# Side-chain swaps in a nanobody against a DUF971 protein

The target is a DUF971 domain-containing protein from an Acidimicrobiia bacterium.

Target sequence: MSTFPQRIEVNEGTRVDITWDDGTETSYPARQLRVACMCAGCREPVGQAALQALLAGDDPITITETALVGGYALRFVFGPDGHGTGVYPLEDLRAMTESTAQ

Starting nanobody, numbered sequentially along the chain: QVQLQESGGGLVQAGGSLRLSCAASGRISSLAYTAWFRQTPGKEREFVAAIDFNVDTTLYADSVKGRLTISRGNAKNTVSLQMNVLKPDDTAVYYCAAVELEGGIYDFYWGQGTQVTVSS

Co-folded model of the target and the binder:
């Protein structure tokens, strides 16, 4: 399984599409990525409570900024809460989609 | 269409040095990053070093800090990796990569790899 991307695109702030070097394409809704954040704050009870409040609200979760970290991970800033402290290694993103696809 | 080619690999004794080079055969107009990765058989490619052109800084994996140095080469779109105090654990195929960012889209270009072998 390849973890080396050829192309990464954030479509309309609602999902991330990755084309991998083996020709595989994966897609990640912004909501899925926000739920999957493993930053230190999100692992704490107060961070999880804030996330649950966000998910219960009416506003769609979006991606407002994207950054490539060291060529091996992505960082996103989410709306509406402005959360931007999660780092998503490319290998973890690939594994996440494989689990979902099954 | 951009193609990258690595050079400078080879066999070296532990403690020795090598200098890898990466040259582009096309134009990269919106260059955001250049990087080196390495891979041993049966493992995933691991990050080694990068130049981030957006903030004009360099990044290194912890396993190579102080021993490997990434730098721009003499020619445009050329990047080098100076490798000092090499260890058997540094044995791998080394790949260079270039990343464009335009219109919110990252496009990656990968080289074909060059073998580095460090004998004990």
């Amino acid at each position: 399984m390849s973890t080396f991307p050829q192309r990464i695109e954030v479509n309309e702030g609602t999902r991330v599409d990755i084309t991998w070097d083996d020709g595989t394409e994966t897609s990640y809704p912004a909501r899925q990525l926000r739920v999957a954040c493993m930053c230190a704050g999100c692992r704490e009870p107060v961070g999880q409570a804030a996330l649950q409040a966000l998910l219960a609200g009416d506003d769609p979760i979006t991606i407002t900024e994207t950054a490539l970290v060291g060529g091996y991970a992505l960082r996103f800033v989410f709306g509406p809460d402005g959360h931007g402290t999660g780092v998503y290694p490319l290998e973890d993103l690939r594994a996440m989609t494989e689990s979902t696809a099954q | 269409q951009v193609q990258l080619q690595e050079s400078g690999g080879g066999l070296v004794q532990a403690g020795g040095s090598l200098r890898l080079s990466c040259a582009a055969s096309g134009r990269i107009s919106s260059l955001a990053y250049t990087a080196w990765f390495r891979q041993t058989p049966g493992k995933e490619r691991e990050f080694v070093a990068a130049i981030d052109f957006n903030v004009d800084t360099t990044l290194y994996a912890d396993s190579v800090k102080g021993r490997l140095t990434i730098s721009r080469g003499n020619a445009k779109n050329t990047v080098s990796l100076q490798m000092n105090v090499l260890k058997p654990d540094d044995t791998a195929v080394y790949y260079c990569a270039a990343v464009e960012l335009e219109g919110g889209i990252y496009d990656f270009y990968w080289g074909q790899g060059t073998q580095v072998t460090v004998s004990s």

All structures and changes in binding described here are predictions, not measurements.

## Y33V + I105H + Y106I

Problem: The nanobody's Tyr33 (CDR1) and Tyr106 (CDR3) both pack against the target's Leu68 and hydrogen-bond to its backbone. Tyr106 also pairs backbones with target Ile8, while Ile105 rests on target Arg7 and Glu9. What happens when all three change?

Solution: The modelled interface deteriorates. The mutant has no reliable placement, so its contacts are unknown. Losing two aromatic rings around Leu68 is a plausible cause.

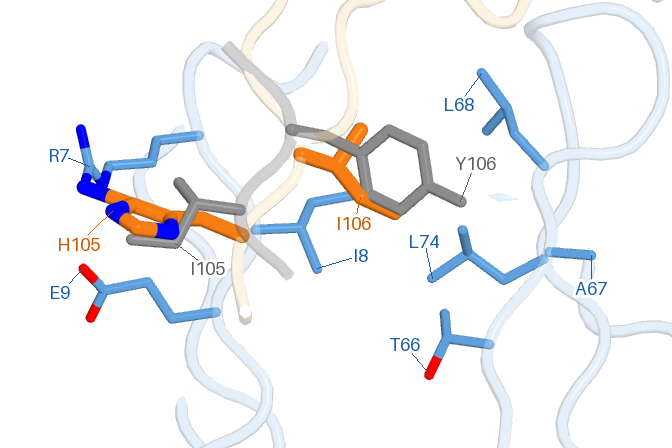
Y106I and I105H near target Arg7, Ile8, Glu9 and Leu68, with old side chains gray, new ones orange and target residues blue. Each close-up shows one of several predicted models, with close polar atoms joined by dashes; only those that persist from model to model count as bonds in the text.

## A32I + G104S

Problem: Ala32 in CDR1 makes no lasting contact, and Gly104 in CDR3 only grazes the target's Ile8, Glu9 and Val10. How do larger residues fare?

Solution: The modelled interface improves, and this mutant becomes the parent sequence. Ser104 hydrogen-bonds to the backbone of target Val10 through both its main chain and its hydroxyl, and Tyr106 gains packing on target Thr66. Ile32 has no stable contact here. Extended pairing along the target strand probably helps, though neither swap is tested alone.

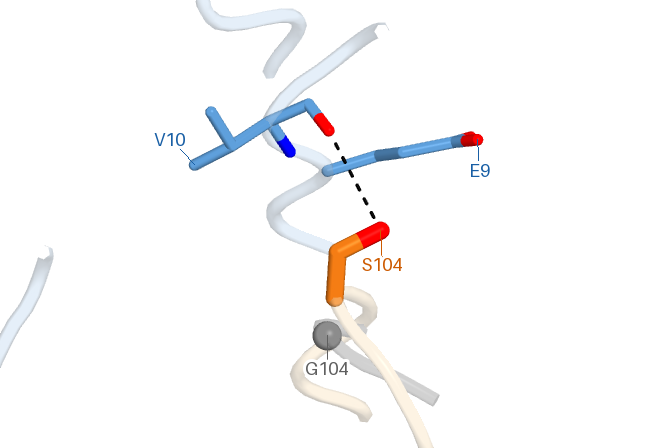
G104S beside target Glu9 and Val10.

## D107R + F108L

Problem: In CDR3, Asp107 forms a salt bridge with the target's Arg7. Phe108 packs against target Pro5, Gln6 and Ile8, pairing backbones with Gln6. What follows from a charge reversal and a smaller hydrophobe?

Solution: The modelled interface deteriorates sharply. Arg107 puts positive charge beside Arg7, and Leu108 keeps the backbone bond but loses Ile8. Ser104's side-chain bond and Tyr106's contact with Thr66 also disappear. Repulsion and thinner packing may both contribute.

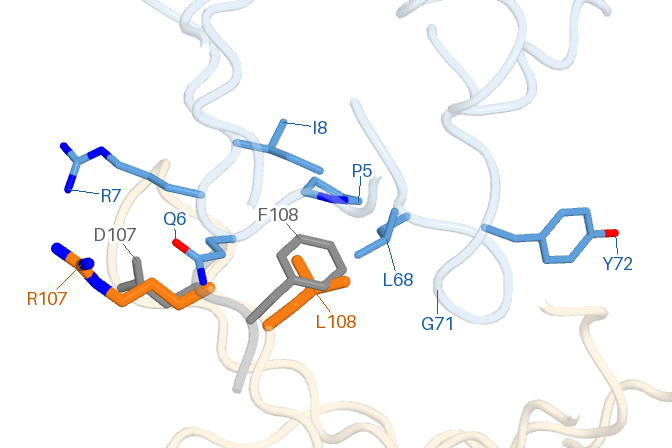
F108L and D107R near target Pro5, Gln6, Arg7 and Ile8.

## L59A + S104N + I105Y

Problem: Leu59 in CDR2 brushes the target's Gly70, Ser104 bonds to target Val10, and Ile105 lies on target Arg7 and Glu9. How does this combination compare?

Solution: It makes the modelled interface deteriorate. Ala59 still brushes Gly70, and Tyr105 adds a hydrogen bond to Glu9. However, Asn104 retains only the main-chain bond to Val10, and framework Phe37 leaves target Tyr72. Those losses may outweigh the new bond.

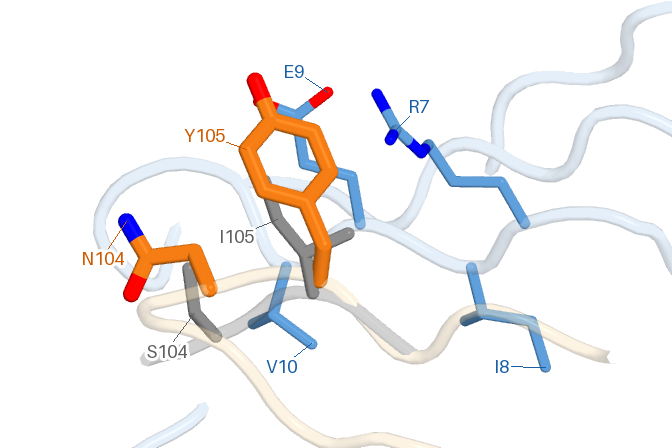
I105Y and S104N along target Arg7 to Val10.

## Y33F + A35G

Problem: Tyr33 packs on the target's Leu68 and hydrogen-bonds to its backbone, while nearby Ala35 has no regular contact. What does removing a hydroxyl and a methyl group do?

Solution: The modelled interface holds about level, and the parent stays. Phe33 trades Leu68 for a light touch on target Gly70 and Gly71, and Gly35 makes no lasting contact. Framework Glu44 gains a bond to target Thr3, while Phe37 loses target Tyr72. Tyr33's hydrogen bond appears dispensable, or its loss is offset.

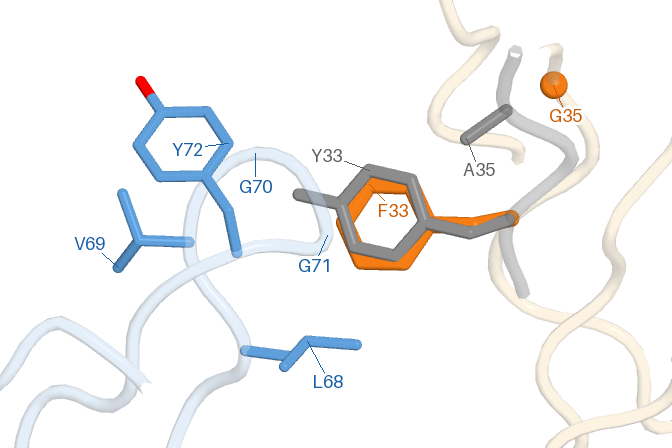
Y33F and A35G near target Leu68 to Tyr72.

## L59Q + S104Y + Y106D

Problem: Leu59 skims the target's Gly70, Ser104 bonds to target Val10, and Tyr106 covers target Ile8, Thr66 and Leu68. What is the effect of swapping all three?

Solution: A large deterioration of the modelled interface follows, with no dependable binding geometry. Aspartate would bring charge onto a largely hydrophobic patch, and tyrosine might crowd position 104, but these explanations cannot be separated.

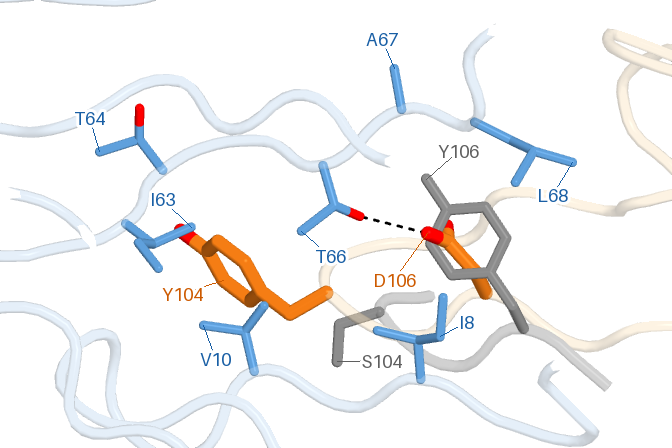
Y106D and S104Y near target Ile8, Val10, Thr66 and Leu68.

## I32L + D107S

Problem: Ile32 has no persistent contact, and Asp107 pairs its charge with the target's Arg7. How do leucine and serine compare?

Solution: The modelled interface deteriorates. Leu32 also lacks a stable contact, Ser107 merely grazes target Gln6, and Phe37 slips off target Tyr72. Serine may be too short to stay near Arg7, although an indirect effect of Leu32 on CDR1 is also possible.

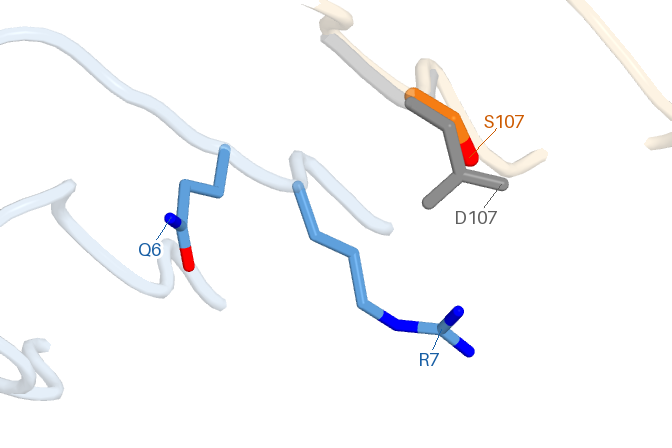
D107S beside target Gln6 and Arg7.

## Y33F + D107N

Problem: Tyr33 bonds to the target's Leu68 backbone, and Asp107 makes the salt bridge to target Arg7. What happens when each keeps its shape but changes its polar group?

Solution: Little changes in the modelled interface, so the parent is retained. Phe33 packs on target Leu68, Gly70 and Gly71, and framework Phe47 gains Gly70. Asn107 lightly touches target Gln6 and Arg7. The salt bridge therefore seems replaceable, perhaps with help from the added packing.

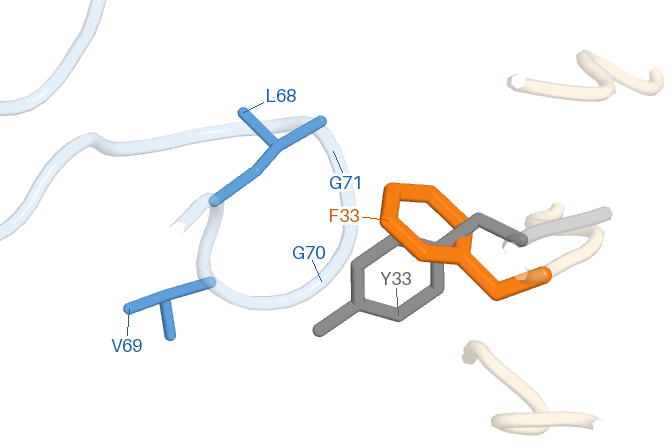
Y33F next to target Leu68 to Gly71.

## Y33T + N54K

Problem: Tyr33 lies against the target's Leu68, whereas Asn54 in CDR2 has no consistent contact. What do a small side chain and a positive charge bring?

Solution: With this pair the modelled interface improves, giving a new parent sequence. Thr33 only brushes target Leu68, Gly70 and Gly71, Lys54 makes no stable contact, and Leu59 now packs on target Val69. The contacts do not clearly explain the gain; a smaller residue 33 may let the nanobody settle differently.

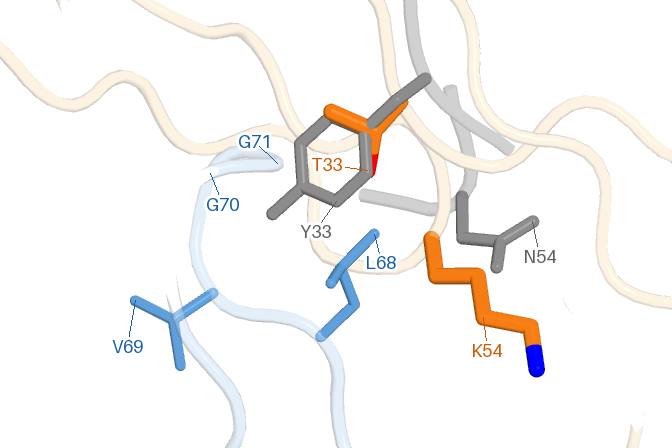
Y33T and N54K with target Leu68 to Gly71.

## T33V + Y106L

Problem: Thr33 sits lightly against the target's Leu68, Gly70 and Gly71, and Tyr106 spans target Ile8, Thr66 and Leu68. How do two aliphatic replacements perform?

Solution: The modelled interface deteriorates badly. Val33 packs on Leu68, but Leu106 keeps only its packing and backbone bond with Ile8. Phe37 also loses target Tyr72. Leucine probably cannot cover the patch as a ring does, though Val33 may share the responsibility.

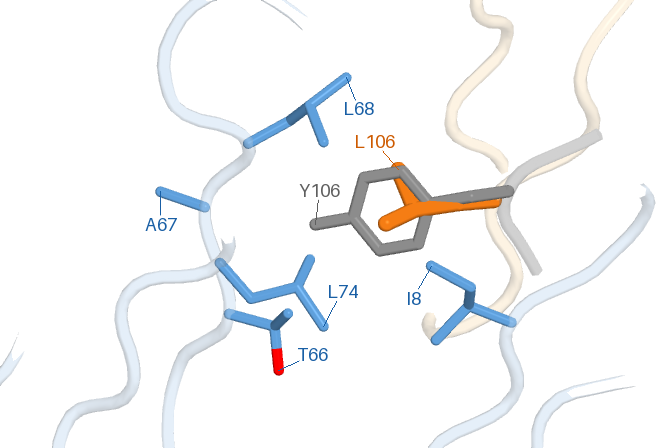
Y106L near target Ile8, Thr66 and Leu68.

## V99T + Y106V

Problem: Val99 and Tyr106, both in CDR3, pack against the target's Leu68, with Tyr106 also reaching target Ile8 and Thr66. What do two β-branched replacements do?

Solution: This mutant's modelled interface deteriorates severely, and no trustworthy arrangement emerges. Valine is much shorter than tyrosine, and threonine adds polarity, so both could weaken the hydrophobic cover over Leu68.

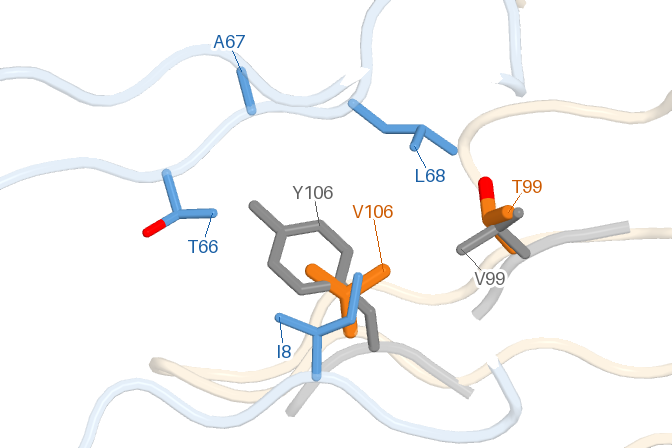
Y106V and V99T near target Ile8, Thr66 and Leu68.

## S104G + Y106S

Problem: Ser104 bonds twice to the target's Val10, and Tyr106 packs across target Ile8, Thr66 and Leu68. What results from trimming both?

Solution: The modelled interface deteriorates greatly, leaving the nanobody's position uncertain. The starting design has Gly104 and still docks, so the missing ring at 106 is the likelier cause.

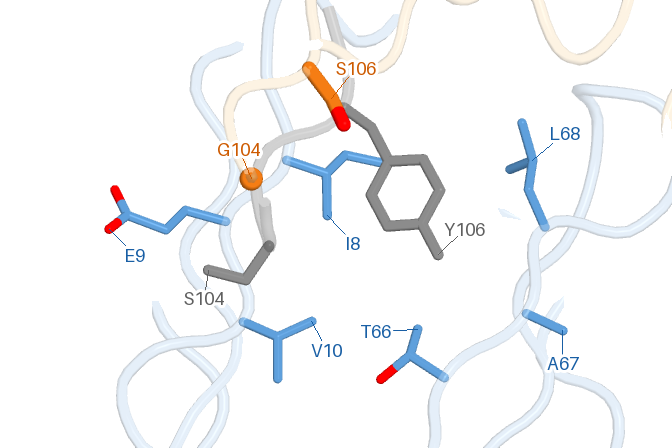
Y106S and S104G, overlaid on the parent's pose, near target Ile8, Val10, Thr66 and Leu68.

## D52S + S104T + F108W

Problem: Asp52 in CDR2 has no lasting contact, Ser104 bonds to the target's Val10, and Phe108 packs on target Pro5, Gln6, Ile8 and Leu90. How does this trio of swaps fare?

Solution: Overall, the modelled interface deteriorates. Ser52 makes no stable contact, and Thr104 preserves both Val10 bonds. Trp108 reaches target Leu68 and hydrogen-bonds to the target's Gly71 backbone, but stops packing on Gln6, while Tyr106 loses Leu68. The bulky indole may displace its neighbour, although it is not tested alone.

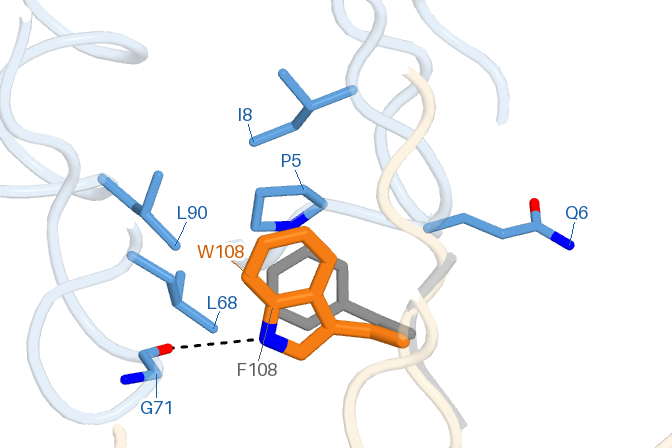
F108W among target Pro5, Gln6, Ile8, Leu68, Gly71 and Leu90.

## L59I + Y106F

Problem: Leu59 packs on the target's Val69, and Tyr106 on target Ile8, Thr66 and Leu68. What do close chemical relatives change?

Solution: The modelled interface is essentially unchanged, and the parent stands. Ile59 and Phe106 reproduce the old contacts, including the backbone bond to Ile8. This suggests that the ring at 106 matters much more than its hydroxyl.

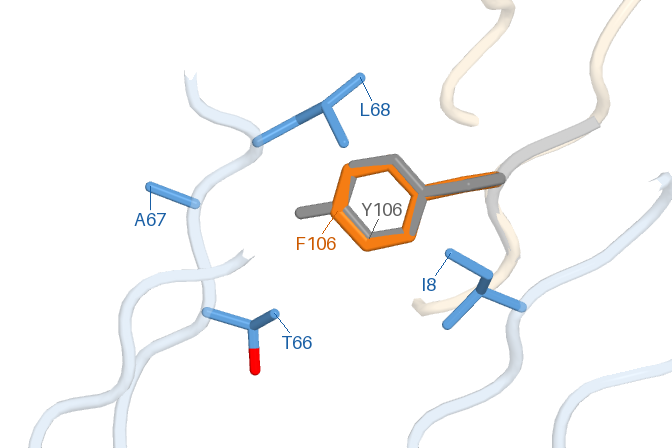
Y106F against target Ile8, Thr66 and Leu68.

## A35E + Y106E + D107S

Problem: Ala35 grazes the target's Gly70, Tyr106 covers target Ile8, Thr66 and Leu68, and Asp107 pairs with target Arg7. What comes of relocating negative charge?

Solution: The modelled interface deteriorates steeply, and the mutant cannot be placed with confidence. Both glutamates would face mostly nonpolar surroundings, where shedding water is costly. The ring at 106 and the salt bridge are removed too, so several causes are possible.

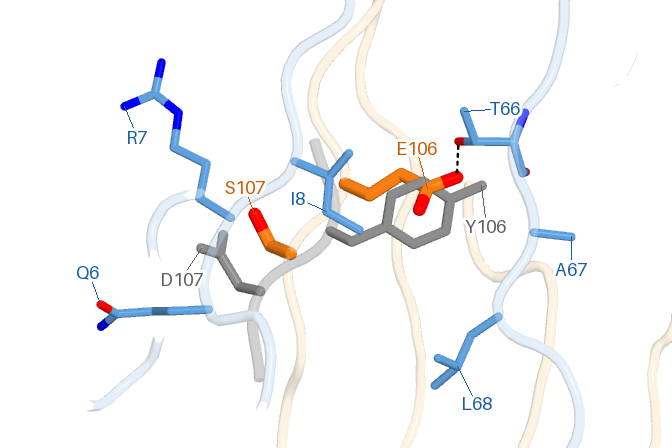
Y106E and D107S near target Arg7, Ile8, Thr66 and Leu68.

## D52E + L59I + F108Y

Problem: Asp52 has no steady partner, Leu59 rests on the target's Val69, and Phe108 packs on target Pro5, Gln6, Ile8 and Leu90. What do three conservative swaps yield?

Solution: The modelled interface improves, and all three are carried forward. The longer Glu52 hydrogen-bonds to the target's Gly70 backbone, and Ile59 keeps Val69. Tyr108 loses Leu90 but adds packing on target Phe4 and Gly71, plus a bond to the Gly71 backbone. Tyrosine may reach that backbone without the crowding suspected for tryptophan, though Glu52 could equally account for the gain.

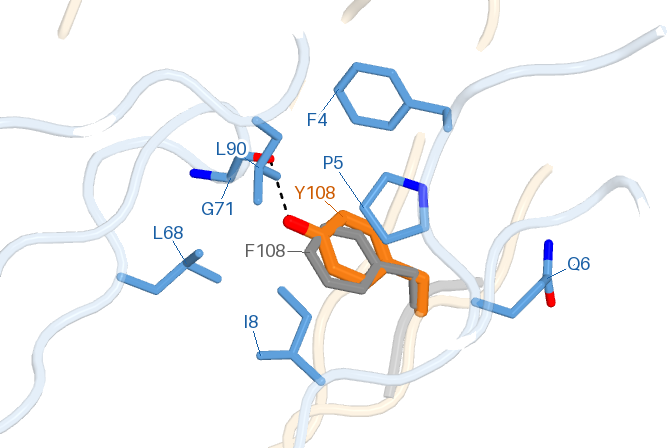
F108Y among target Phe4, Pro5, Gln6, Ile8, Gly71 and Leu90.

## The resulting nanobody

The best design carries A32I + Y33T + D52E + N54K + L59I + G104S + F108Y. Its modelled interface is confidently placed and improves greatly on the starting one.

Final sequence: QVQLQESGGGLVQAGGSLRLSCAASGRISSLITTAWFRQTPGKEREFVAAIEFKVDTTIYADSVKGRLTISRGNAKNTVSLQMNVLKPDDTAVYYCAAVELEGSIYDYYWGQGTQVTVSS

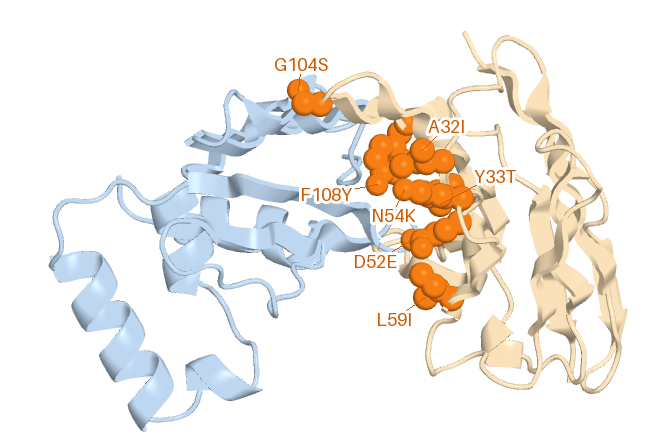
The whole final complex, with the target pale blue, the nanobody pale orange and side chains that differ from the start as orange spheres.

## What the predictions favor for this target

The predictions favor a CDR3 that runs along the target's strand, with nanobody positions 104, 106 and 108 pairing backbones with target Val10, Ile8 and Gln6. Position 106 wants tyrosine or phenylalanine over target Ile8, Thr66 and Leu68. Every mutant with a nonaromatic residue there fares worse, though each carries other swaps. Position 108 suits tyrosine or phenylalanine, and 104 suits serine, whose small hydroxyl side chain reaches the Val10 backbone. Facing target Arg7, aspartate works at 107 and asparagine appears tolerable.

Around target Leu68 to Gly71, the best design uses hydrophobic Ile32, Ile59 and Val99, a small Thr33 and a hydrogen-bonding Glu52. Nanobody Ile105 rests on target Arg7 and Glu9. In the framework, Phe37, Phe47 and Trp110 cover target Phe4 and Tyr72 between them, and Arg45 forms a salt bridge with target Asp21.

The predictions argue against small, aliphatic or charged residues at 106, positive charge beside target Arg7, and probably leucine or tryptophan at 108. An added hydrogen bond is no guarantee of better predicted binding when existing packing is lost.